Designing a minibinder for a DUF3775 protein

The target is a DUF3775 domain-containing protein from Gammaproteobacteria, possibly one domain of a longer chain. Its binding site spreads across helices and loops, mixing aromatic and other nonpolar patches with many acidic side chains and the occasional arginine.

Target sequence: MLTLNVETTCRLIDLAKEFHAQEGVSFPDEPDNASGDWARQIVASHGGDKTFQEFKSIVEDLEPDQQQELVALLWLGREDYSLGEWQDALAQAADDWTPETAEYLVGHPLLANYLEKGLEQFGHRCNE

Starting binder, 63 residues forming two helices joined by a loop: SVRERNMAPLAWAVEQLIKYQKLLERVKRESGDEEAIKFARGKIEFYAKLIPIRIGYIKRANQ

Computed backbone of the complex, before any changes:
């Protein structure tokens, strides 16, 4: 049984999509015919990391056992565990738990896909 | 495989760190814009902290 709030998890998925899209931008070695304000354009287009700060705030507002469910859900979507192994995934997430759960999660460039796949195994979709 | 899926996020974090280190060097050389320097340094610090977190989880997952 998944005890995570599905709406909260879906918000985290949306924030992960935004974060990794922002972080996927490459910086050219040579500016084209840029005006010389290319550096400010990079900062303006990135939004100042507000996306991660909101993601982290939501994760840190969860109790540790809920943070452990998020990690186990990631592992389920990654196919490290099957749904029948859910309790084993939870036990391992509890053993590994640290306060840096948000950082661990966003360190996965496919986090959103993994969380979506994990939710689907529990019969949940974010855009239902 | 599980090992490959565990190692890919570490490689990604290292790639991001290198990307922002290169950005910082270029901004200092070509622009000097203080907000862009602060941005690049913040990103370097962020990804530098992610790497030990990833290593800790990889170590436990391989037990």
């Amino acid at each position: 049984m998944l005890t995570l709030n599905v709406e909260t998890t879906c918000r985290l998925i949306d924030l992960a999509k935004e974060f990794h899209a922002q972080e996927g931008v490459s910086f050219p070695d040579e500016p084209d015919n840029a005006s010389g304000d290319w550096a400010r354009q990079i900062v303006a287009s990135h939004g100042g990391d507000k996306t991660f700060q909101e993601f982290k705030s939501i994760v840190e507002d969860l109790e540790p056992d809920q943070q452990q469910e998020l990690v186990a859900l990631l592992w389920l979507g990654r196919e490290d565990y099957s749904l029948g192994e859910w309790q084993d995934a939870l036990a391992q997430a509890a053993d590994d738990w640290t306060p840096e759960t948000a950082e661990y999660l966003v360190g996965h460039p496919l986090l959103a896909n993994y969380l979506e796949k994990g939710l689907e195994q529990f019969g949940h979709r974010c855009n239902e | 495989s599980v090992r490959e899926r565990n190692m890919a996020p570490l490689a990604w974090a290292v790639e991001q760190l290198i990307k922002y280190q290169k950005l910082l060097e270029r901004v200092k050389r070509e622009s000097g814009d203080e907000e862009a320097i602060k941005f690049a340094r913040g990103k370097i610090e962020f990804y530098a902290k992610l790497i030990p977190i990833r290593i800790g989880y990889i170590k436990r997952a391989n037990q």

Structures and outcomes alike are computed rather than measured, so read every effect on binding as a prediction. Each round makes one or more replacements in the baseline, the best design so far. Target residues are marked as such, and all others belong to the binder.

1. What does N6K+V27A do at opposite ends of the first helix? The calculation strongly disfavors it, and the starting design remains the baseline. N6 hydrogen-bonds to target R78, while V27 rests against target W38 and A39. The variant has no reliable placement, so explanations are tentative: lysine may repel the arginine, and alanine may leave the nonpolar patch underfilled.

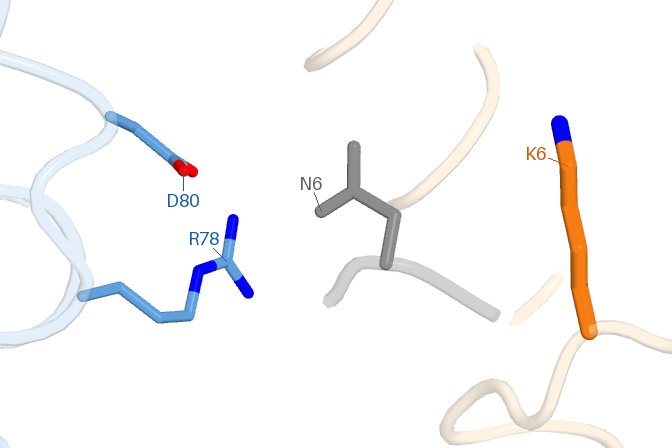
N6K is overlaid on the earlier pose near target R78 and D80, with the old side chain gray, the new one orange and target residues blue. The close-ups each come from a single predicted structure, whose polar contacts are dashed; the text follows the consensus of the predictions, so the two can differ.

2. How does Y57W, a larger ring late in the second helix, fare? It scores below the baseline and is dropped. Tyrosine lies against target W75, D96 and Y104. Tryptophan keeps those neighbors and reaches target V71, while K49 gains a salt bridge to target E103 but also approaches target K56, a like charge. These contacts do not clearly explain the decline.

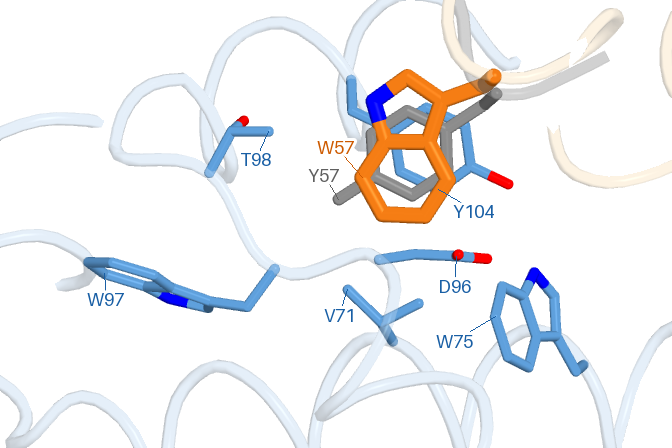
Y57W is shown among target V71, W75, D96 and Y104.

3. What happens with histidines along the second helix, in K43H+L50H+R60H? The design falls far below the baseline and is discarded. K43 and R60 form salt bridges with target E23 and D96, respectively, and L50 touches target E103. No dependable pose emerges for the variant. Histidine is mostly uncharged and would probably weaken those bridges, though no single replacement can be blamed.

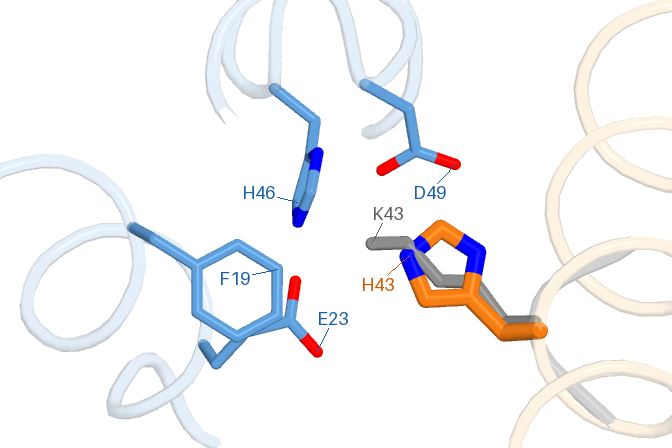
K43H is laid onto the earlier pose beside target F19, E23, H46 and D49.

4. Where does P9A+A13I+D33L land? It scores above the baseline and takes its place. In the first helix, P9 leans on target H108, whereas A9 only grazes it and target G107. I13 reaches target G107 from a position that had no steady contact. In the loop, L33 trades a salt bridge with target R40 for packing against target A39 and R40. Added nonpolar contact and a more regular helix without proline may both help, but their contributions cannot be separated here.

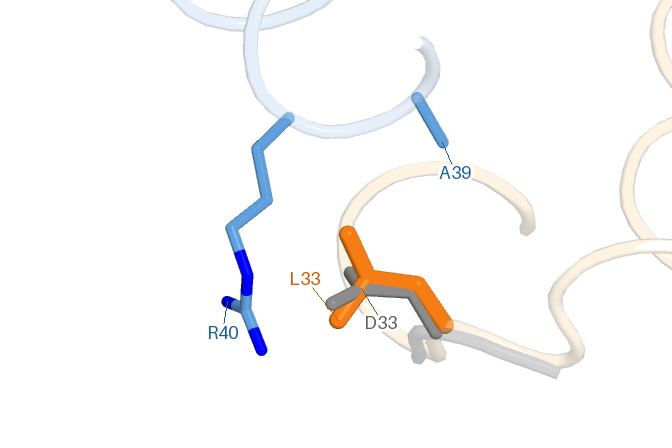
D33L appears beside target A39 and R40.

5. What follows from F46V, in the middle of the second helix? It is heavily disfavored, so phenylalanine stays. F46 nestles against target F19 and F52, and with valine the binder cannot be placed with confidence. This lone replacement suggests that the aromatic cluster is an anchor, which a short, branched side chain fails to fill.

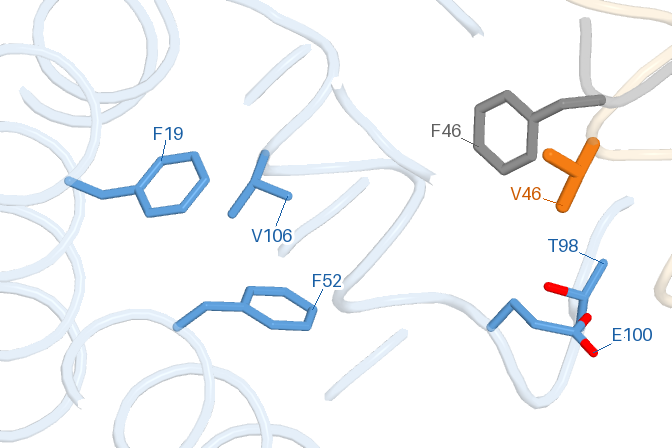
F46V is shown with target F19, F52 and V106.

6. How does the calculation treat W12N+K19Y+F39N? It puts the variant far below the baseline, which stands. W12 covers target H20, G107 and P109, K19 hydrogen-bonds to the target backbone and touches target F27, and F39 meets target V43 and H46. The new arrangement is uncertain, but exchanging large rings for small polar amides plausibly strips packing from both helices.

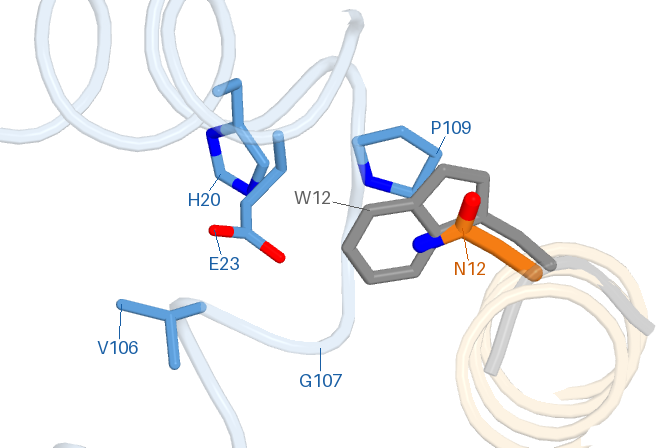
W12N is superimposed on the earlier pose near target H20, G107 and P109.

7. What about V2R, at the start of the first helix? This replacement is favored and joins the baseline. Both valine and arginine touch target D80, and elsewhere R54 loses a hydrogen bond to target Y104. A positive charge may suit this acidic edge of the site, although no new salt bridge appears to confirm that reading.

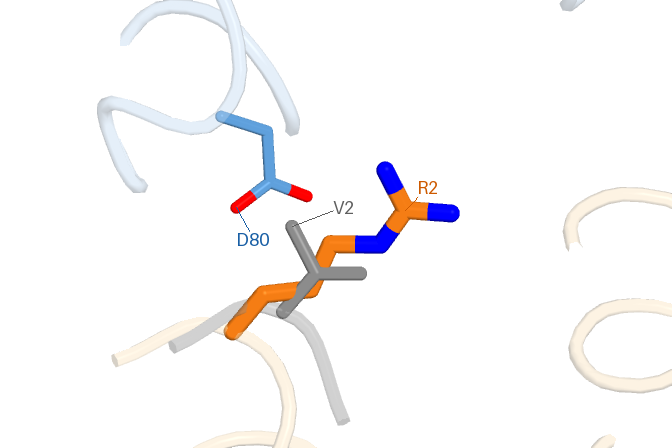
V2R is drawn next to target D80.

8. How does N6R+S31D+L50R compare? It scores far lower and is set aside. In the baseline, N6 hydrogen-bonds to target R78, S31 skims target G36 and A39, and L50 lies against target E103. The variant yields no trustworthy complex. R6 may repel the target arginine, as suspected for K6, and R50 may fit poorly where leucine sat.

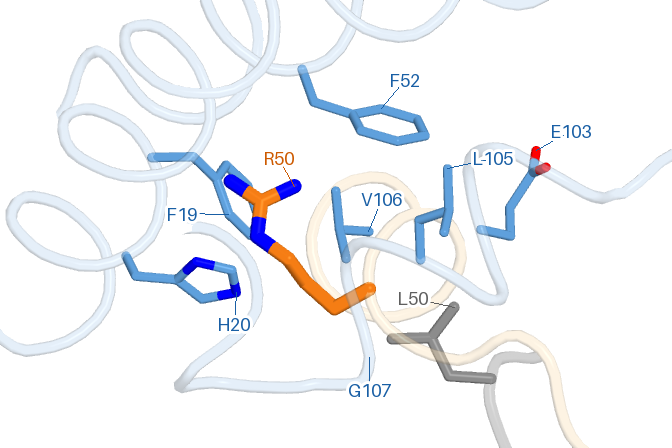
L50R is overlaid on the earlier pose among target F19, F52, E103 and V106.

9. What comes of the acidic pair R2E+L33D? The calculation strongly disfavors it, leaving the baseline intact. R2 touches target D80 and L33 touches target R40, but the binder shifts and neither new residue holds a steady contact. Extra negative charge facing an already acidic target is a plausible cause.

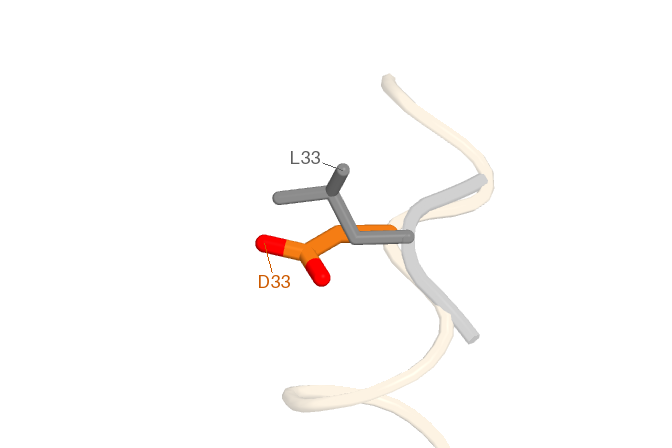
L33D is shown with the old binder laid onto the new pose and no target residue drawn.

10. What is the effect of E35D+F46M+R60E, all in the second helix? The result is far below the baseline, and none is kept. Beforehand, E35 forms a salt bridge with target R40, F46 sits against target F19 and F52, and R60 hydrogen-bonds to the backbone of target D96. The variant's pose is unresolved. A shorter acid, a missing ring and a negative charge beside target D96 could each contribute.

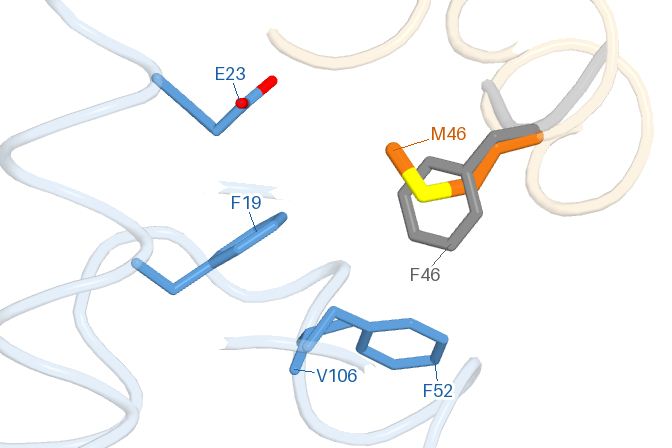
F46M is placed on the earlier pose near target F19, E23, F52 and V106.

11. How does the first helix respond to R2E+R26L? The pair is disfavored, so both arginines remain. E2 still touches target D80, but now sets like charges side by side. L26 preserves contact with target W38 while giving up the hydrogen bond to the backbone of target P28. Both replacements remove positive charge, which probably suits this acidic surface poorly.

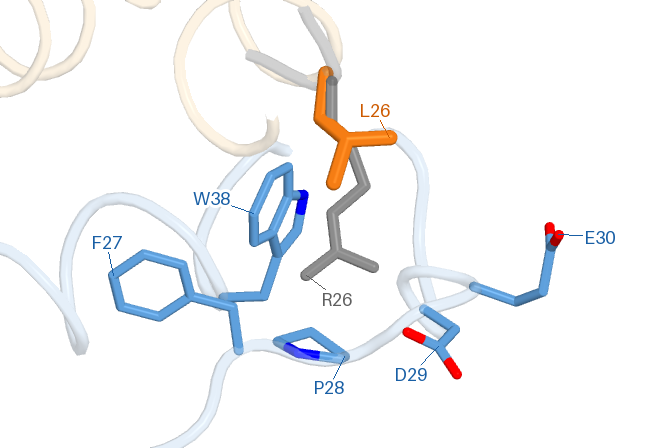
R26L appears with target F27, P28, D29, E30 and W38.

12. What does N6D do on its own? It scores about level with the baseline and is not adopted. The hydrogen bond to target R78 becomes a salt bridge, and D6 also hydrogen-bonds to target Y104 and H108. R2 gains a bridge to target D96, but K43 loses one to target D49, and K19 loses a hydrogen bond to the backbone of target V25. The gains and losses may cancel.

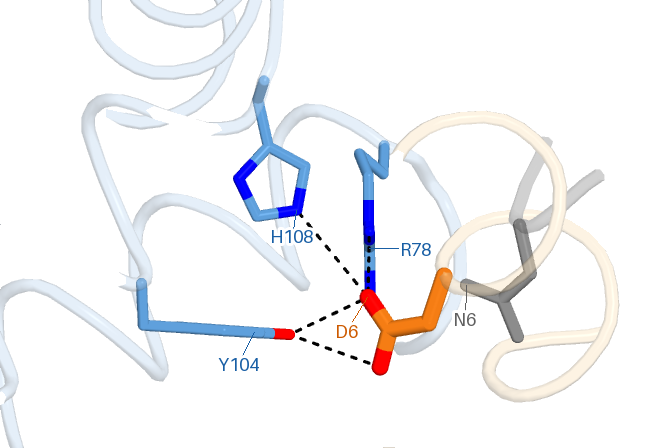
N6D is shown beside target R78, Y104 and H108.

13. Where does the combination R2E+L33D+Y57W stand? Far below the baseline, which is retained. E2 brings its negative charge close to target D80, D33 turns a packing contact with target R40 into a salt bridge, and W57 adds target V71 to the tyrosine's neighbors. As in round 9, the added acidity may be the burden, and the new contacts do not compensate.

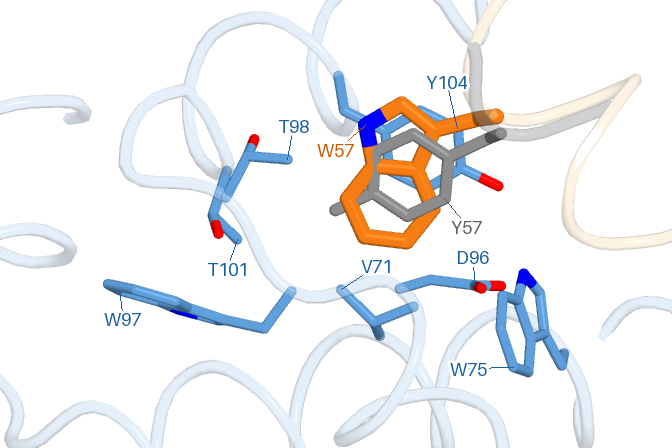
Y57W is drawn with target V71, W75, D96, T101 and Y104.

14. What happens with N6D+R54Q, one replacement in each helix? The calculation favors the pair, and it becomes the baseline. D6 again converts the hydrogen bond with target R78 into a salt bridge. R54 hydrogen-bonds to target H108 but sits near the like charge of target R78, whereas neutral Q54 rests on target Y104. Since N6D alone is level, R54Q appears to make the difference, at least alongside D6, perhaps by relieving repulsion.

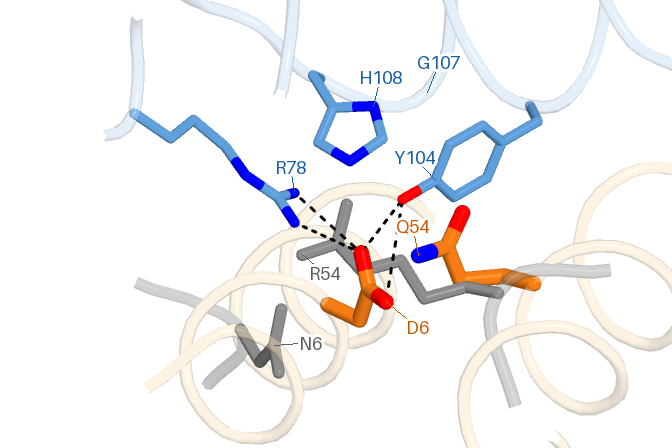
R54Q and N6D are shown with target R78, Y104, G107 and H108.

15. How does R5P+L23I+L33E turn out? It roughly ties, and the baseline is unchanged. P5 still touches target R78 but lacks the arginine's hydrogen bond to that backbone and its salt bridge to target D80. I23 keeps target F27 and W38 while losing target I42, and E33 only brushes the leucine's partners, target A39 and R40. The contacts do not explain why these losses cost so little.

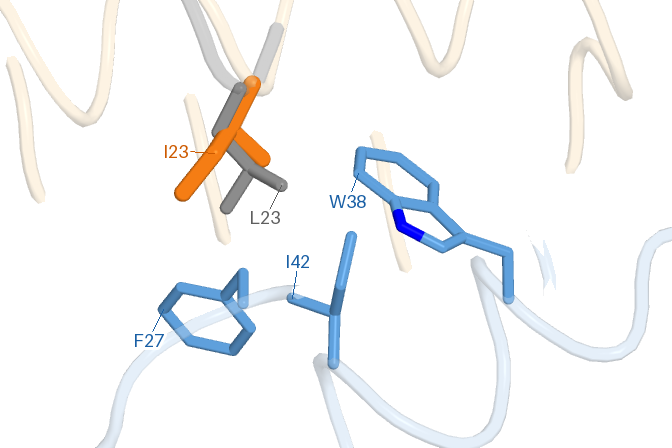
L23I appears among target F27, W38 and I42.

16. What does Y20P+Y57F, replacing a tyrosine in each helix, produce? A strongly disfavored design, which is dropped. Y20 hydrogen-bonds to target E23 and H46 and lies against target F27. P20 has no lasting contact, and K19 and L23 also lose touch with target F27. F57 keeps target D96 and Y104 and adds target W75. Proline in mid-helix is therefore the likelier cause, although it is not tested alone.

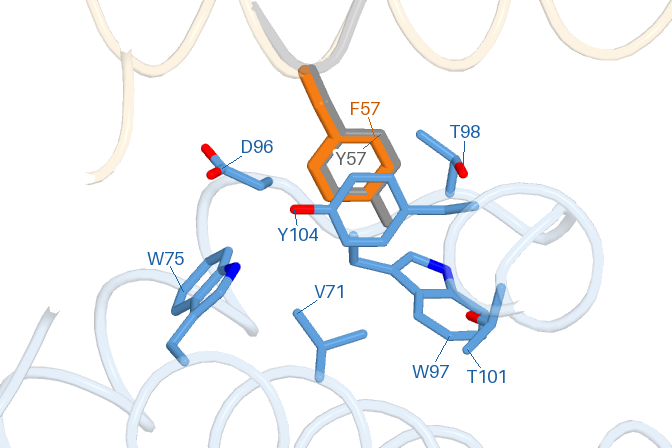
Y57F is shown near target W75, D96 and Y104.

17. How does F39L+Q54N+Y57W fare in the second helix? It is neither favored nor disfavored, and is not carried forward. L39 retains contact with target V43 and H46, and N54 with target Y104. W57 extends the tyrosine's reach to target V71, W75 and W97, while I53 loses target Y104 and some packing around the binder's loop disappears. Once again, broader contact at position 57 comes without an overall gain.

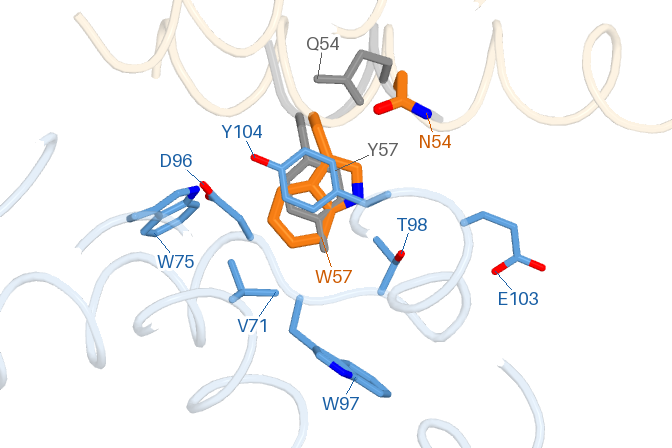
Y57W and Q54N are drawn with target V71, W75, D96, W97 and Y104.

The best design is the baseline from round 14, which carries V2R+N6D+P9A+A13I+D33L+R54Q. It scores far above the start, and its interface is predicted with confidence.

Final sequence: SRRERDMAALAWIVEQLIKYQKLLERVKRESGLEEAIKFARGKIEFYAKLIPIQIGYIKRANQ

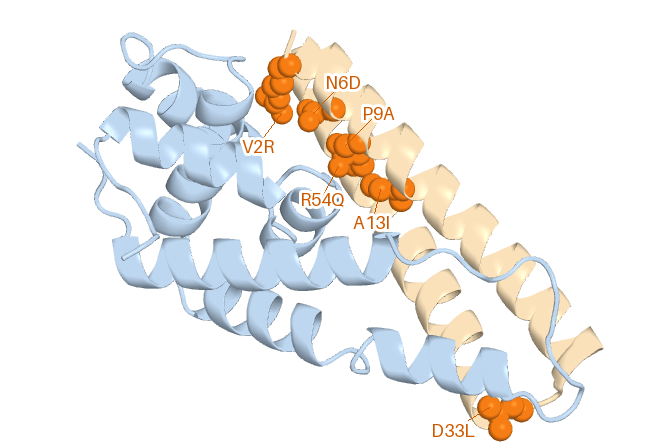
The whole final complex is shown with the target pale blue, the binder pale orange and side chains that differ from the start as orange spheres.

So what does this target want? The predictions favor a binder with an aromatic, nonpolar center. The clearest case is F46 against target F19 and F52. W12 over target H20, G107 and P109, and Y20 beside target E23, F27 and H46, also look important, though their evidence comes from combined replacements. Alanine at 9, isoleucine at 13 and leucine at 33 are favored as a group. Positions 23 and 39 accept isoleucine and leucine, respectively, in the combinations tried, while tryptophan at 57 shows no advantage over tyrosine.

Around that center, the predictions favor charges matched to their local surroundings. Arginine suits position 2 near target D80 and D96, and the best design retains R26, K43 and R60 beside acidic parts of the site. Near target R78 the preference reverses, with aspartate at 6 paired with a neutral amide at 54. The calculations argue against shrinking F46 and, less directly, against a positive residue at 6, an acid at 2 or 60, small polar residues at 12 and 39, and proline at 20.